# Redesigning a nanobody against a TonB C-terminal domain-containing protein

The target is a TonB C-terminal domain-containing protein from Burkholderiaceae.

Target sequence: MAKGSGKIRARYPTKIMRKLIASTAALTLTLTGCAQPRHPDTRIDCLIQAPAYPLLSREHGETGTAAVKATVDADGRLISVTIAHSSGHTKLDEAALAAMRGSTCKPLYKGGERVPFTFTQPYRFALGEQSPLHPQ

Starting nanobody, numbered sequentially rather than by an antibody scheme: QVQLQESGGGLVQAGGSLRLSCVASGRSFSNFFSVWFRQAPGKERKFVAAIFLDNTWYAESVKGRFTISRDNAKNTVHLQMNSLKPEDTAVYYCHSDGSFSDPDYWGKGTQVTVSS

The predicted pose of the binder on its target:
């Protein structure tokens, strides 16, 4: 079976249909170019979940930025989440990983094809009024 | 630092086969997201194949003809290219981890020319 989603059709099934040229004898329209429309190129588009600040980290004044690397398959599913650069605190790193695991991504299109990709997301943990979860 | 070196390109008749290799130095390929791209003259780089852990992906135009694989012991990613067509003529680039826009994670490329 060919890669990608099936033959996606417009709301009206007059263009995206069977690949066969209909060979009707009399008064039919000639069907030409039954190929599926190519999907335009897109950008990485993920809905990134915010991390929860761990209580003990907050109490101990732990701050920093964890850089989390995510790998996304061609269907937009996250298949790997790892620490690319530690915040310096294990609990903050774990919170960043959990937040990324709860995030979702759309498929990425290049040249009409869905392609897998990787990206790195910084998660900043700071104390004070900059976080709605940690008003100080 | 990771440095990538492609090899195995050359001139081949249509219907023939080539095997490309991408060798990393400095760091292990295991657990790296690795991709082959190709670029014909005057065209954009286009996705060919990718491998990550036990997962592989292929562009529709090469599916069934090309196979990507990894040899962790040799720190090498391979692209086996069978049933080559003139349309496969391009410079083939290896990319491993990092942003697609970061030149430090691209190889220098290897030329593949398929004559009819």
């Amino acid at each position: 079976m060919a890669k990608g989603s099936g033959k996606i059709r417009a709301r009206y099934p007059t263009k995206i249909m069977r690949k066969l040229i209909a060979s009707t004898a009399a008064l039919t329209l000639t069907l030409t170019g039954c190929a599926q429309p190519r999907h335009p190129d897109t950008r990485i588009d993920c809905l990134i979940q915010a991390p929860a600040y761990p209580l003990l980290s907050r109490e101990h004044g732990e701050t920093g930025t964890a850089a989390v690397k995510a790998t996304v398959d061609a269907d937009g599913r996250l298949i790997s989440v790892t620490i690319a650069h530690s915040s310096g605190h294990t609990k903050l790193d774990e919170a960043a990983l959990a937040a990324m695991r709860g995030s979702t991504c759309k498929p990425l299109y290049k040249g009409g094809e869905r392609v897998p990709f990787t990206f790195t997301q910084p998660y900043r943990f700071a104390l004070g009024e900059q976080s709605p979860l940690h008003p100080q | 630092q990771v440095q990538l070196q492609e090899s195995g390109g050359g001139l081949v008749q249509a219907g023939g086969s080539l095997r490309l290799s991408c060798v990393a130095s400095g760091r292990s390929f295991s657990n790296f997201f690795s991709v082959w791209f190709r670029q014909a003259p005057g065209k954009e780089r286009k996705f060919v194949a990718a491998i990550f852990l036990d997962n592989t992906w292929y562009a529709e135009s090469v599916k069934g003809r090309f196979t990507i694989s990894r040899d962790n012991a040799k720190n090498t990613v391979h692209l086996q290219m069978n049933s080559l067509k003139p349309e496969d003529t391009a410079v083939y680039y290896c990319h491993s981890d990092g942003s697609f826009s970061d030149p430090d994670y691209w190889g220098k490329g290897t030329q593949v020319t398929v004559s009819s």

All structures and binding effects described here are predicted, not measured.

## Mutant 1: L53→R/F100→Y

When L53→R/F100→Y is applied to the starting template, binding is predicted to strengthen greatly. Neither original residue touches the target consistently. In a shifted pose, R53 in CDR2 hydrogen-bonds to target S80, while Y100 in CDR3 rests against target L108 and F117 and bonds to the backbone of target P116. The added polar groups plausibly help, though their contributions cannot be separated. This mutant becomes the template.

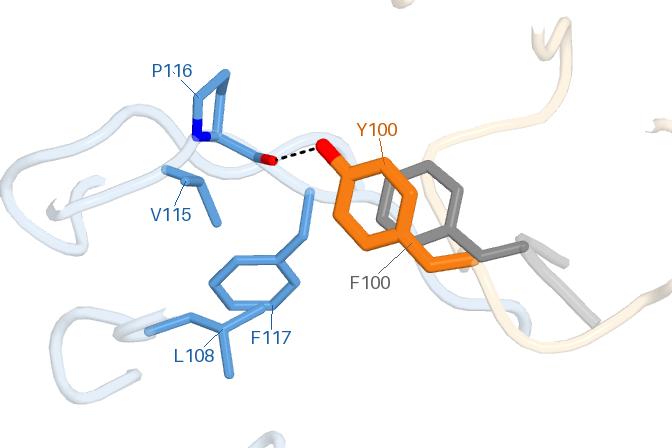
F100→Y, with the old side chain in gray, the new one in orange and target L108, V115, P116 and F117 in blue. Each close-up shows one of several predicted models, with close polar atoms joined by dashes; the description keeps to bonds found in a majority of the models.

## Mutant 2: F33→L/A59→D

The computed outcome of F33→L/A59→D is a much less stable complex. In the template, F33 of CDR1 lies against target T71, P116, F117 and T118, and the binder's A59 against target E113. Leucine may cover too little of that patch, and aspartate may repel the glutamate, but the mutant has no reliable pose in which to check either idea. Neither change is kept.

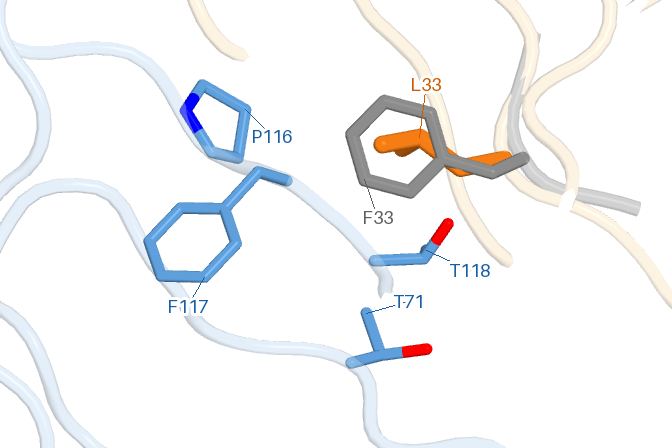
F33→L, overlaid on the template's pose beside target T71, P116, F117 and T118.

## Mutant 3: F33→W/R53→T/G98→K

When introduced into this binder, F33→W/R53→T/G98→K severely impairs predicted binding. The changes enlarge the ring at 33, shorten the side chain that reaches target S80, and replace a glycine whose backbone bonds to that of target T118. Crowding or lost hydrogen bonds could be responsible, but the mutant cannot be placed with confidence. The template stands.

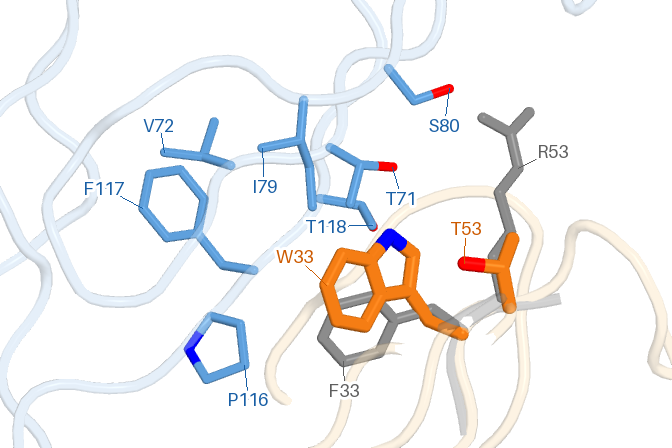
F33→W/R53→T on the template's pose, with target residues including T71, S80, P116 and F117.

## Mutant 4: A59→N/Y100→I

The A59→N/Y100→I variant, modelled with the target, is seemingly a far weaker binder. Isoleucine lacks the ring and hydroxyl with which Y100 engages target L108, F117 and P116, and asparagine adds polar bulk where A59 meets target E113. Either could be costly, and no dependable pose emerges to distinguish them. Both are discarded.

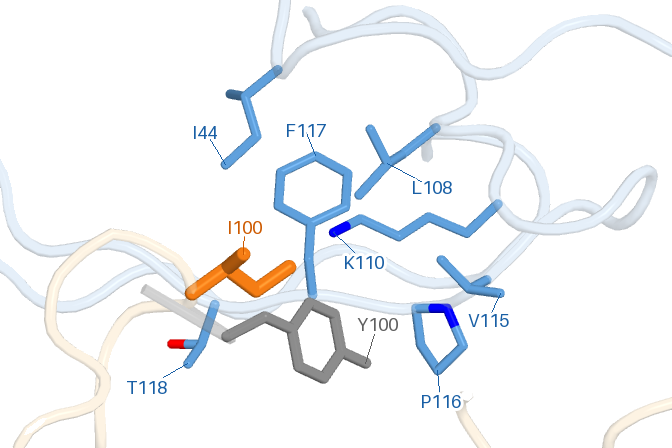
Y100→I, with target residues including L108, P116 and F117.

## Mutant 5: F33→S/G98→L/S99→Q

Our model suggests that F33→S/G98→L/S99→Q greatly hinders recognition of the target. Serine removes the broad nonpolar face of F33, while the other changes alter CDR3 residues whose backbones bond to target T118. The new contacts are uncertain, but disturbing both loops where they meet this threonine is a plausible cause. The template is retained.

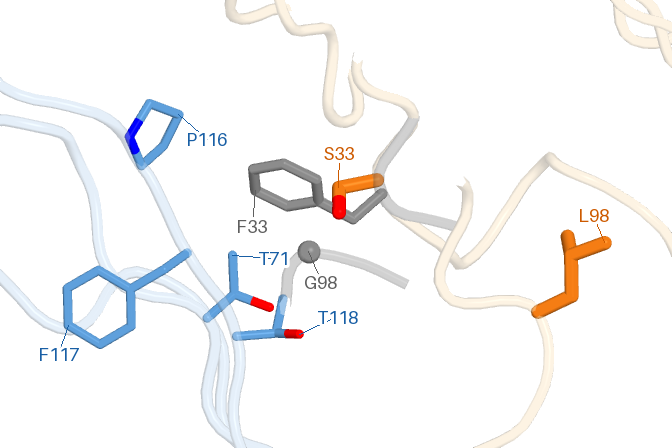
F33→S/G98→L on the template's pose, with target T71, P116, F117 and T118.

## Mutant 6: A59→P/G98→S

Should A59→P/G98→S be made, recognition is expected to deteriorate. Like alanine, P59 touches target E113, but the binder's neighboring E60 loses its backbone hydrogen bond to that residue. S98 only grazes target T118, without glycine's backbone pairing. Both replacements restrict the main chain, which may misalign these bonds. Neither is carried forward.

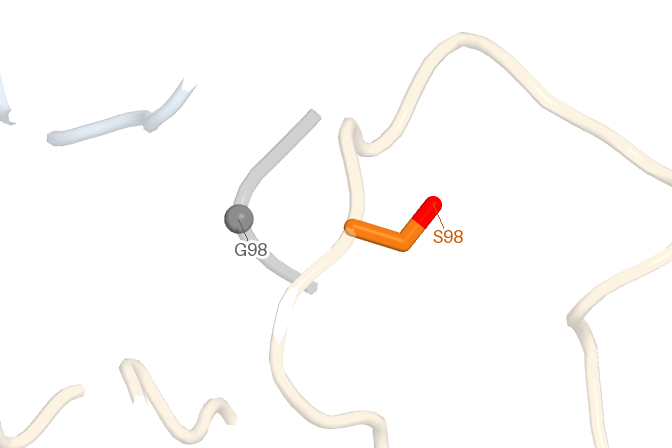
G98→S, with the template overlaid on the new pose and no target residue near enough to draw.

## Mutant 7: F52→Y/G98→Q/Y100→E

When F52→Y/G98→Q/Y100→E is applied, modelled binding weakens sharply. The changes add a hydroxyl to the ring lying on target T71 and S80, replace the glycine paired with target T118, and put a charge where tyrosine meets target L108 and F117. Glutamate seems ill suited to those nonpolar neighbors, although without a trustworthy pose the cause stays open. The template is unchanged.

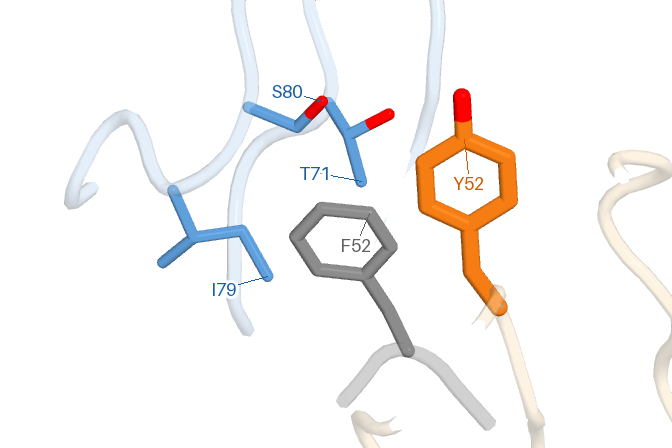
F52→Y beside target T71, I79 and S80.

## Mutant 8: N55→Y/G98→D/S99→I

The predicted outcome of N55→Y/G98→D/S99→I is a much more stable complex. Y55 packs against target I79, which asparagine only brushes. The pose shifts, and CDR3 changes partners: instead of bonding to target T118, the backbones of D98 and I99 bond to target K69 and T82, respectively.

The binder's I99 and Y100 also settle against target T82, while target K69 gains packing from the binder's D97 and a bond with its S101 backbone. Together, these contacts appear to outweigh the loss of R53's bond to target S80, though no single change can be credited. All three enter the template.

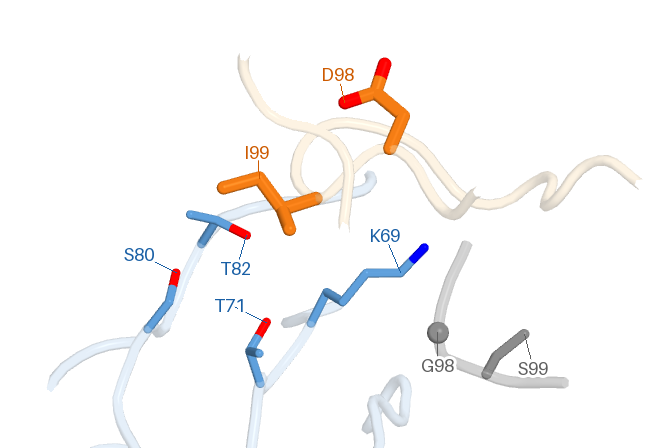
G98→D/S99→I, with the previous template overlaid on the new pose near target K69, T71, S80 and T82.

## Mutant 9: F52→I

Introduced alone, F52→I severely impairs predicted binding. Phenylalanine spans target T71, I79 and S80, whereas isoleucine reaches only T71. The binder moves, and its D97 no longer packs against target K69. Hydrophobicity alone seems insufficient here, probably because a flat ring covers more of the target's strands. The template keeps F52.

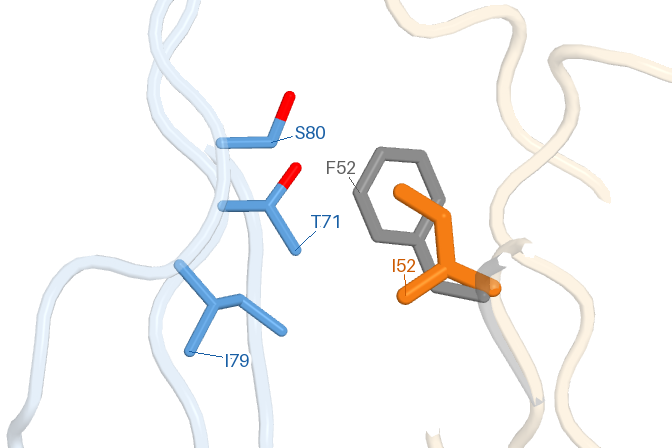
F52→I, with the template overlaid on the new pose beside target T71, I79 and S80.

## Mutant 10: A50→L/W57→N

The modelled A50→L/W57→N variant appears to be a far weaker binder. W57 lies across target D73, I79 and P116; asparagine keeps only D73 of these, adding hydrogen bonds to target D75 and the target's A74 backbone. L50 presses on target D73 and P116, where alanine hardly reaches P116. The shifted binder gains other contacts, but its F52 leaves target T71 and I79. The gains apparently cannot replace the aromatic packing, and both changes are dropped.

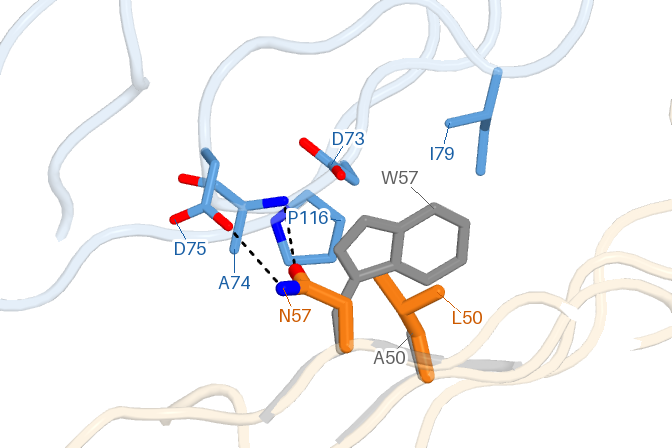
A50→L/W57→N, with the template overlaid on the new pose near target D73, A74, D75, I79 and P116.

## Mutant 11: F52→L/Y58→S/I99→L

Our model suggests that F52→L/Y58→S/I99→L strongly hinders recognition. In an altered pose, L52 retains only target T71, as isoleucine does in mutant 9. S58 loses a marginal contact with target E113, and L99 keeps the backbone bond to target T82 but not the packing. Reduced packing at 52 and 99 is a likely explanation. The template stands.

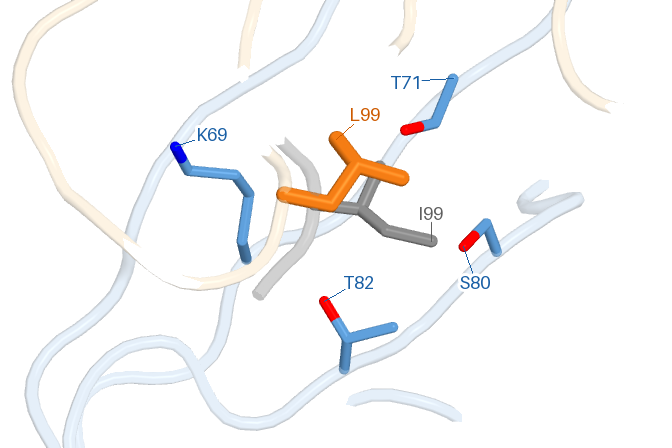
I99→L beside target K69, T71, S80 and T82.

## Mutant 12: F33→Y

Should F33→Y be made, recognition is predicted to deteriorate sharply. The only addition is a hydroxyl on the ring that contacts target T71, P116, F117 and T118, yet the binder can no longer be reliably positioned. The site may lack room or a hydrogen-bonding partner for that group. F33 stays.

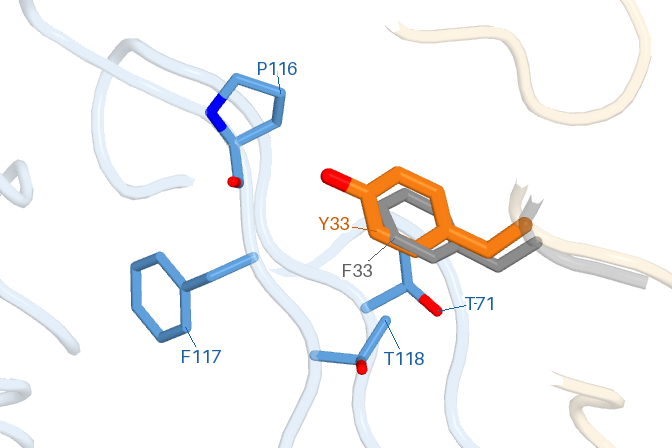
F33→Y among target T71, P116, F117 and T118.

## Mutant 13: Y55→W

When Y55→W is applied, predicted binding persists essentially unchanged. Both rings rest on target I79, suggesting that tyrosine already supplies the useful surface and the larger indole adds little. The template keeps Y55.

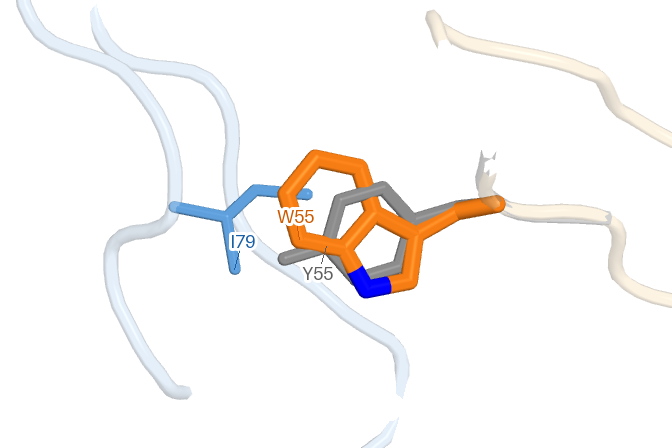
Y55→W, with the template overlaid on the new pose beside target I79.

## Mutant 14: D102→L

The computed outcome of D102→L is a more stable complex. Aspartate only skims target A67, K69, A84, H85 and T120. Leucine packs against target H85, and its backbone hydrogen-bonds to target K69. A nonpolar side chain probably settles on this strand surface more readily than a carboxylate, which is costly to strip of water. L102 joins the template.

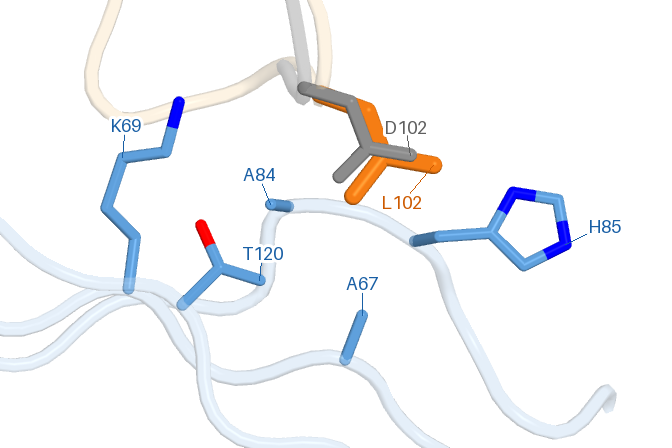
D102→L beside target A67, K69, A84, H85 and T120.

## Mutant 15: I99→L/L102→D

When introduced together, I99→L/L102→D greatly impairs predicted binding. The restored aspartate bonds to target T120 but gives up leucine's contacts with target H85 and K69. L99 again bonds to target T82 without packing against it. Because the loss exceeds the gain in mutant 14, position 99 probably contributes, perhaps because isoleucine's branch close to the backbone fits the threonine better. Neither change is kept.

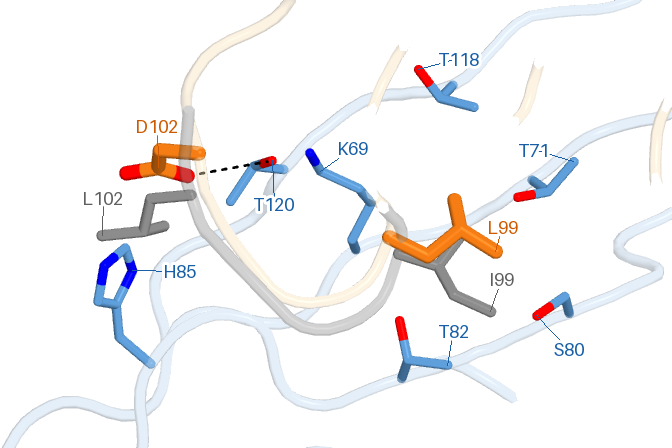
I99→L/L102→D, with target residues including K69, T82, H85 and T120.

## Mutant 16: F33→L

The F33→L variant, modelled in the complex, is seemingly a weaker binder. Leucine holds target P116 and F117 but loses target T71 and T118. As the pose shifts, the binder's A50 gains contact with target P116, but its D98 loses the bond to target K69 and its I99 releases target T82. The CDR1 ring thus appears to help position CDR3 on the target. The template keeps F33.

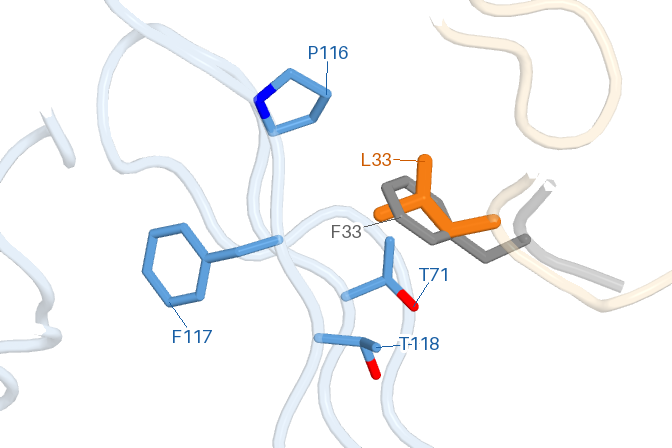
F33→L beside target T71, P116, F117 and T118.

## Mutant 17: D54→G

Our model suggests that D54→G has little effect on recognition. Neither residue maintains contact with the target, which may explain the tolerance. The binder's L102 gains packing against target A84 without evident benefit, and the change is not adopted.

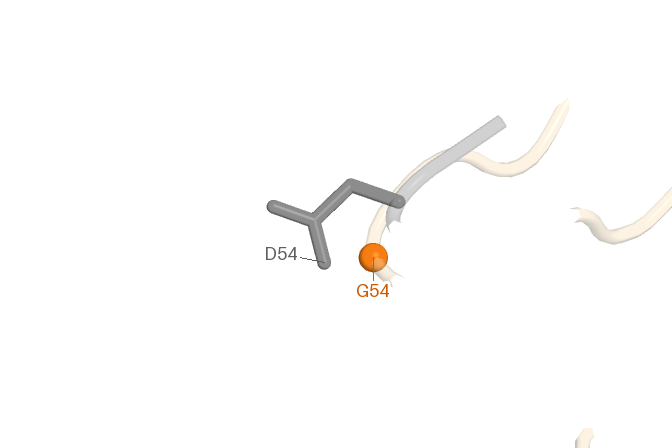
D54→G, with no target residue near enough to draw.

## The resulting design

The best design is mutant 14, which carries L53→R/N55→Y/G98→D/S99→I/F100→Y/D102→L. It has a confidently modelled interface and is predicted to bind far better than the starting nanobody.

Final sequence: QVQLQESGGGLVQAGGSLRLSCVASGRSFSNFFSVWFRQAPGKERKFVAAIFRDYTWYAESVKGRFTISRDNAKNTVHLQMNSLKPEDTAVYYCHSDDIYSLPDYWGKGTQVTVSS

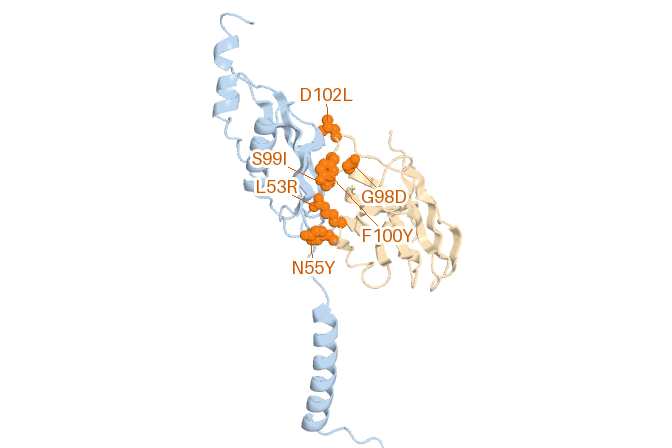
The whole complex, with the target in pale blue, the binder in pale orange and side chains that differ from the start as orange spheres.

## What this target wants from a binder

The predictions favor aromatic side chains over target T71, I79 and P116. The clearest preferences are for phenylalanine at binder positions 33 and 52. Tyrosine or tryptophan serves at 55, and tryptophan appears useful at 57, although it is replaced only alongside another change. In the binder's framework, F47 covers target V115 and P116, and the E60 backbone bonds to target E113.

In CDR3, the predictions favor polar contacts around target K69: a salt bridge from the binder's D97 and backbone bonds from its D98, S101 and L102. Packing completes the arrangement, with I99 and Y100 against target T82 and L102 against target H85. Position 98 never changes alone, so its side-chain preference remains unresolved.

The predictions argue against leucine or tyrosine at 33, aliphatic replacements at 52, aspartate at 102 and probably leucine at 99. They suggest that side-chain shape matters as well as hydrophobicity, and that new hydrogen bonds are a poor trade for established packing on this surface.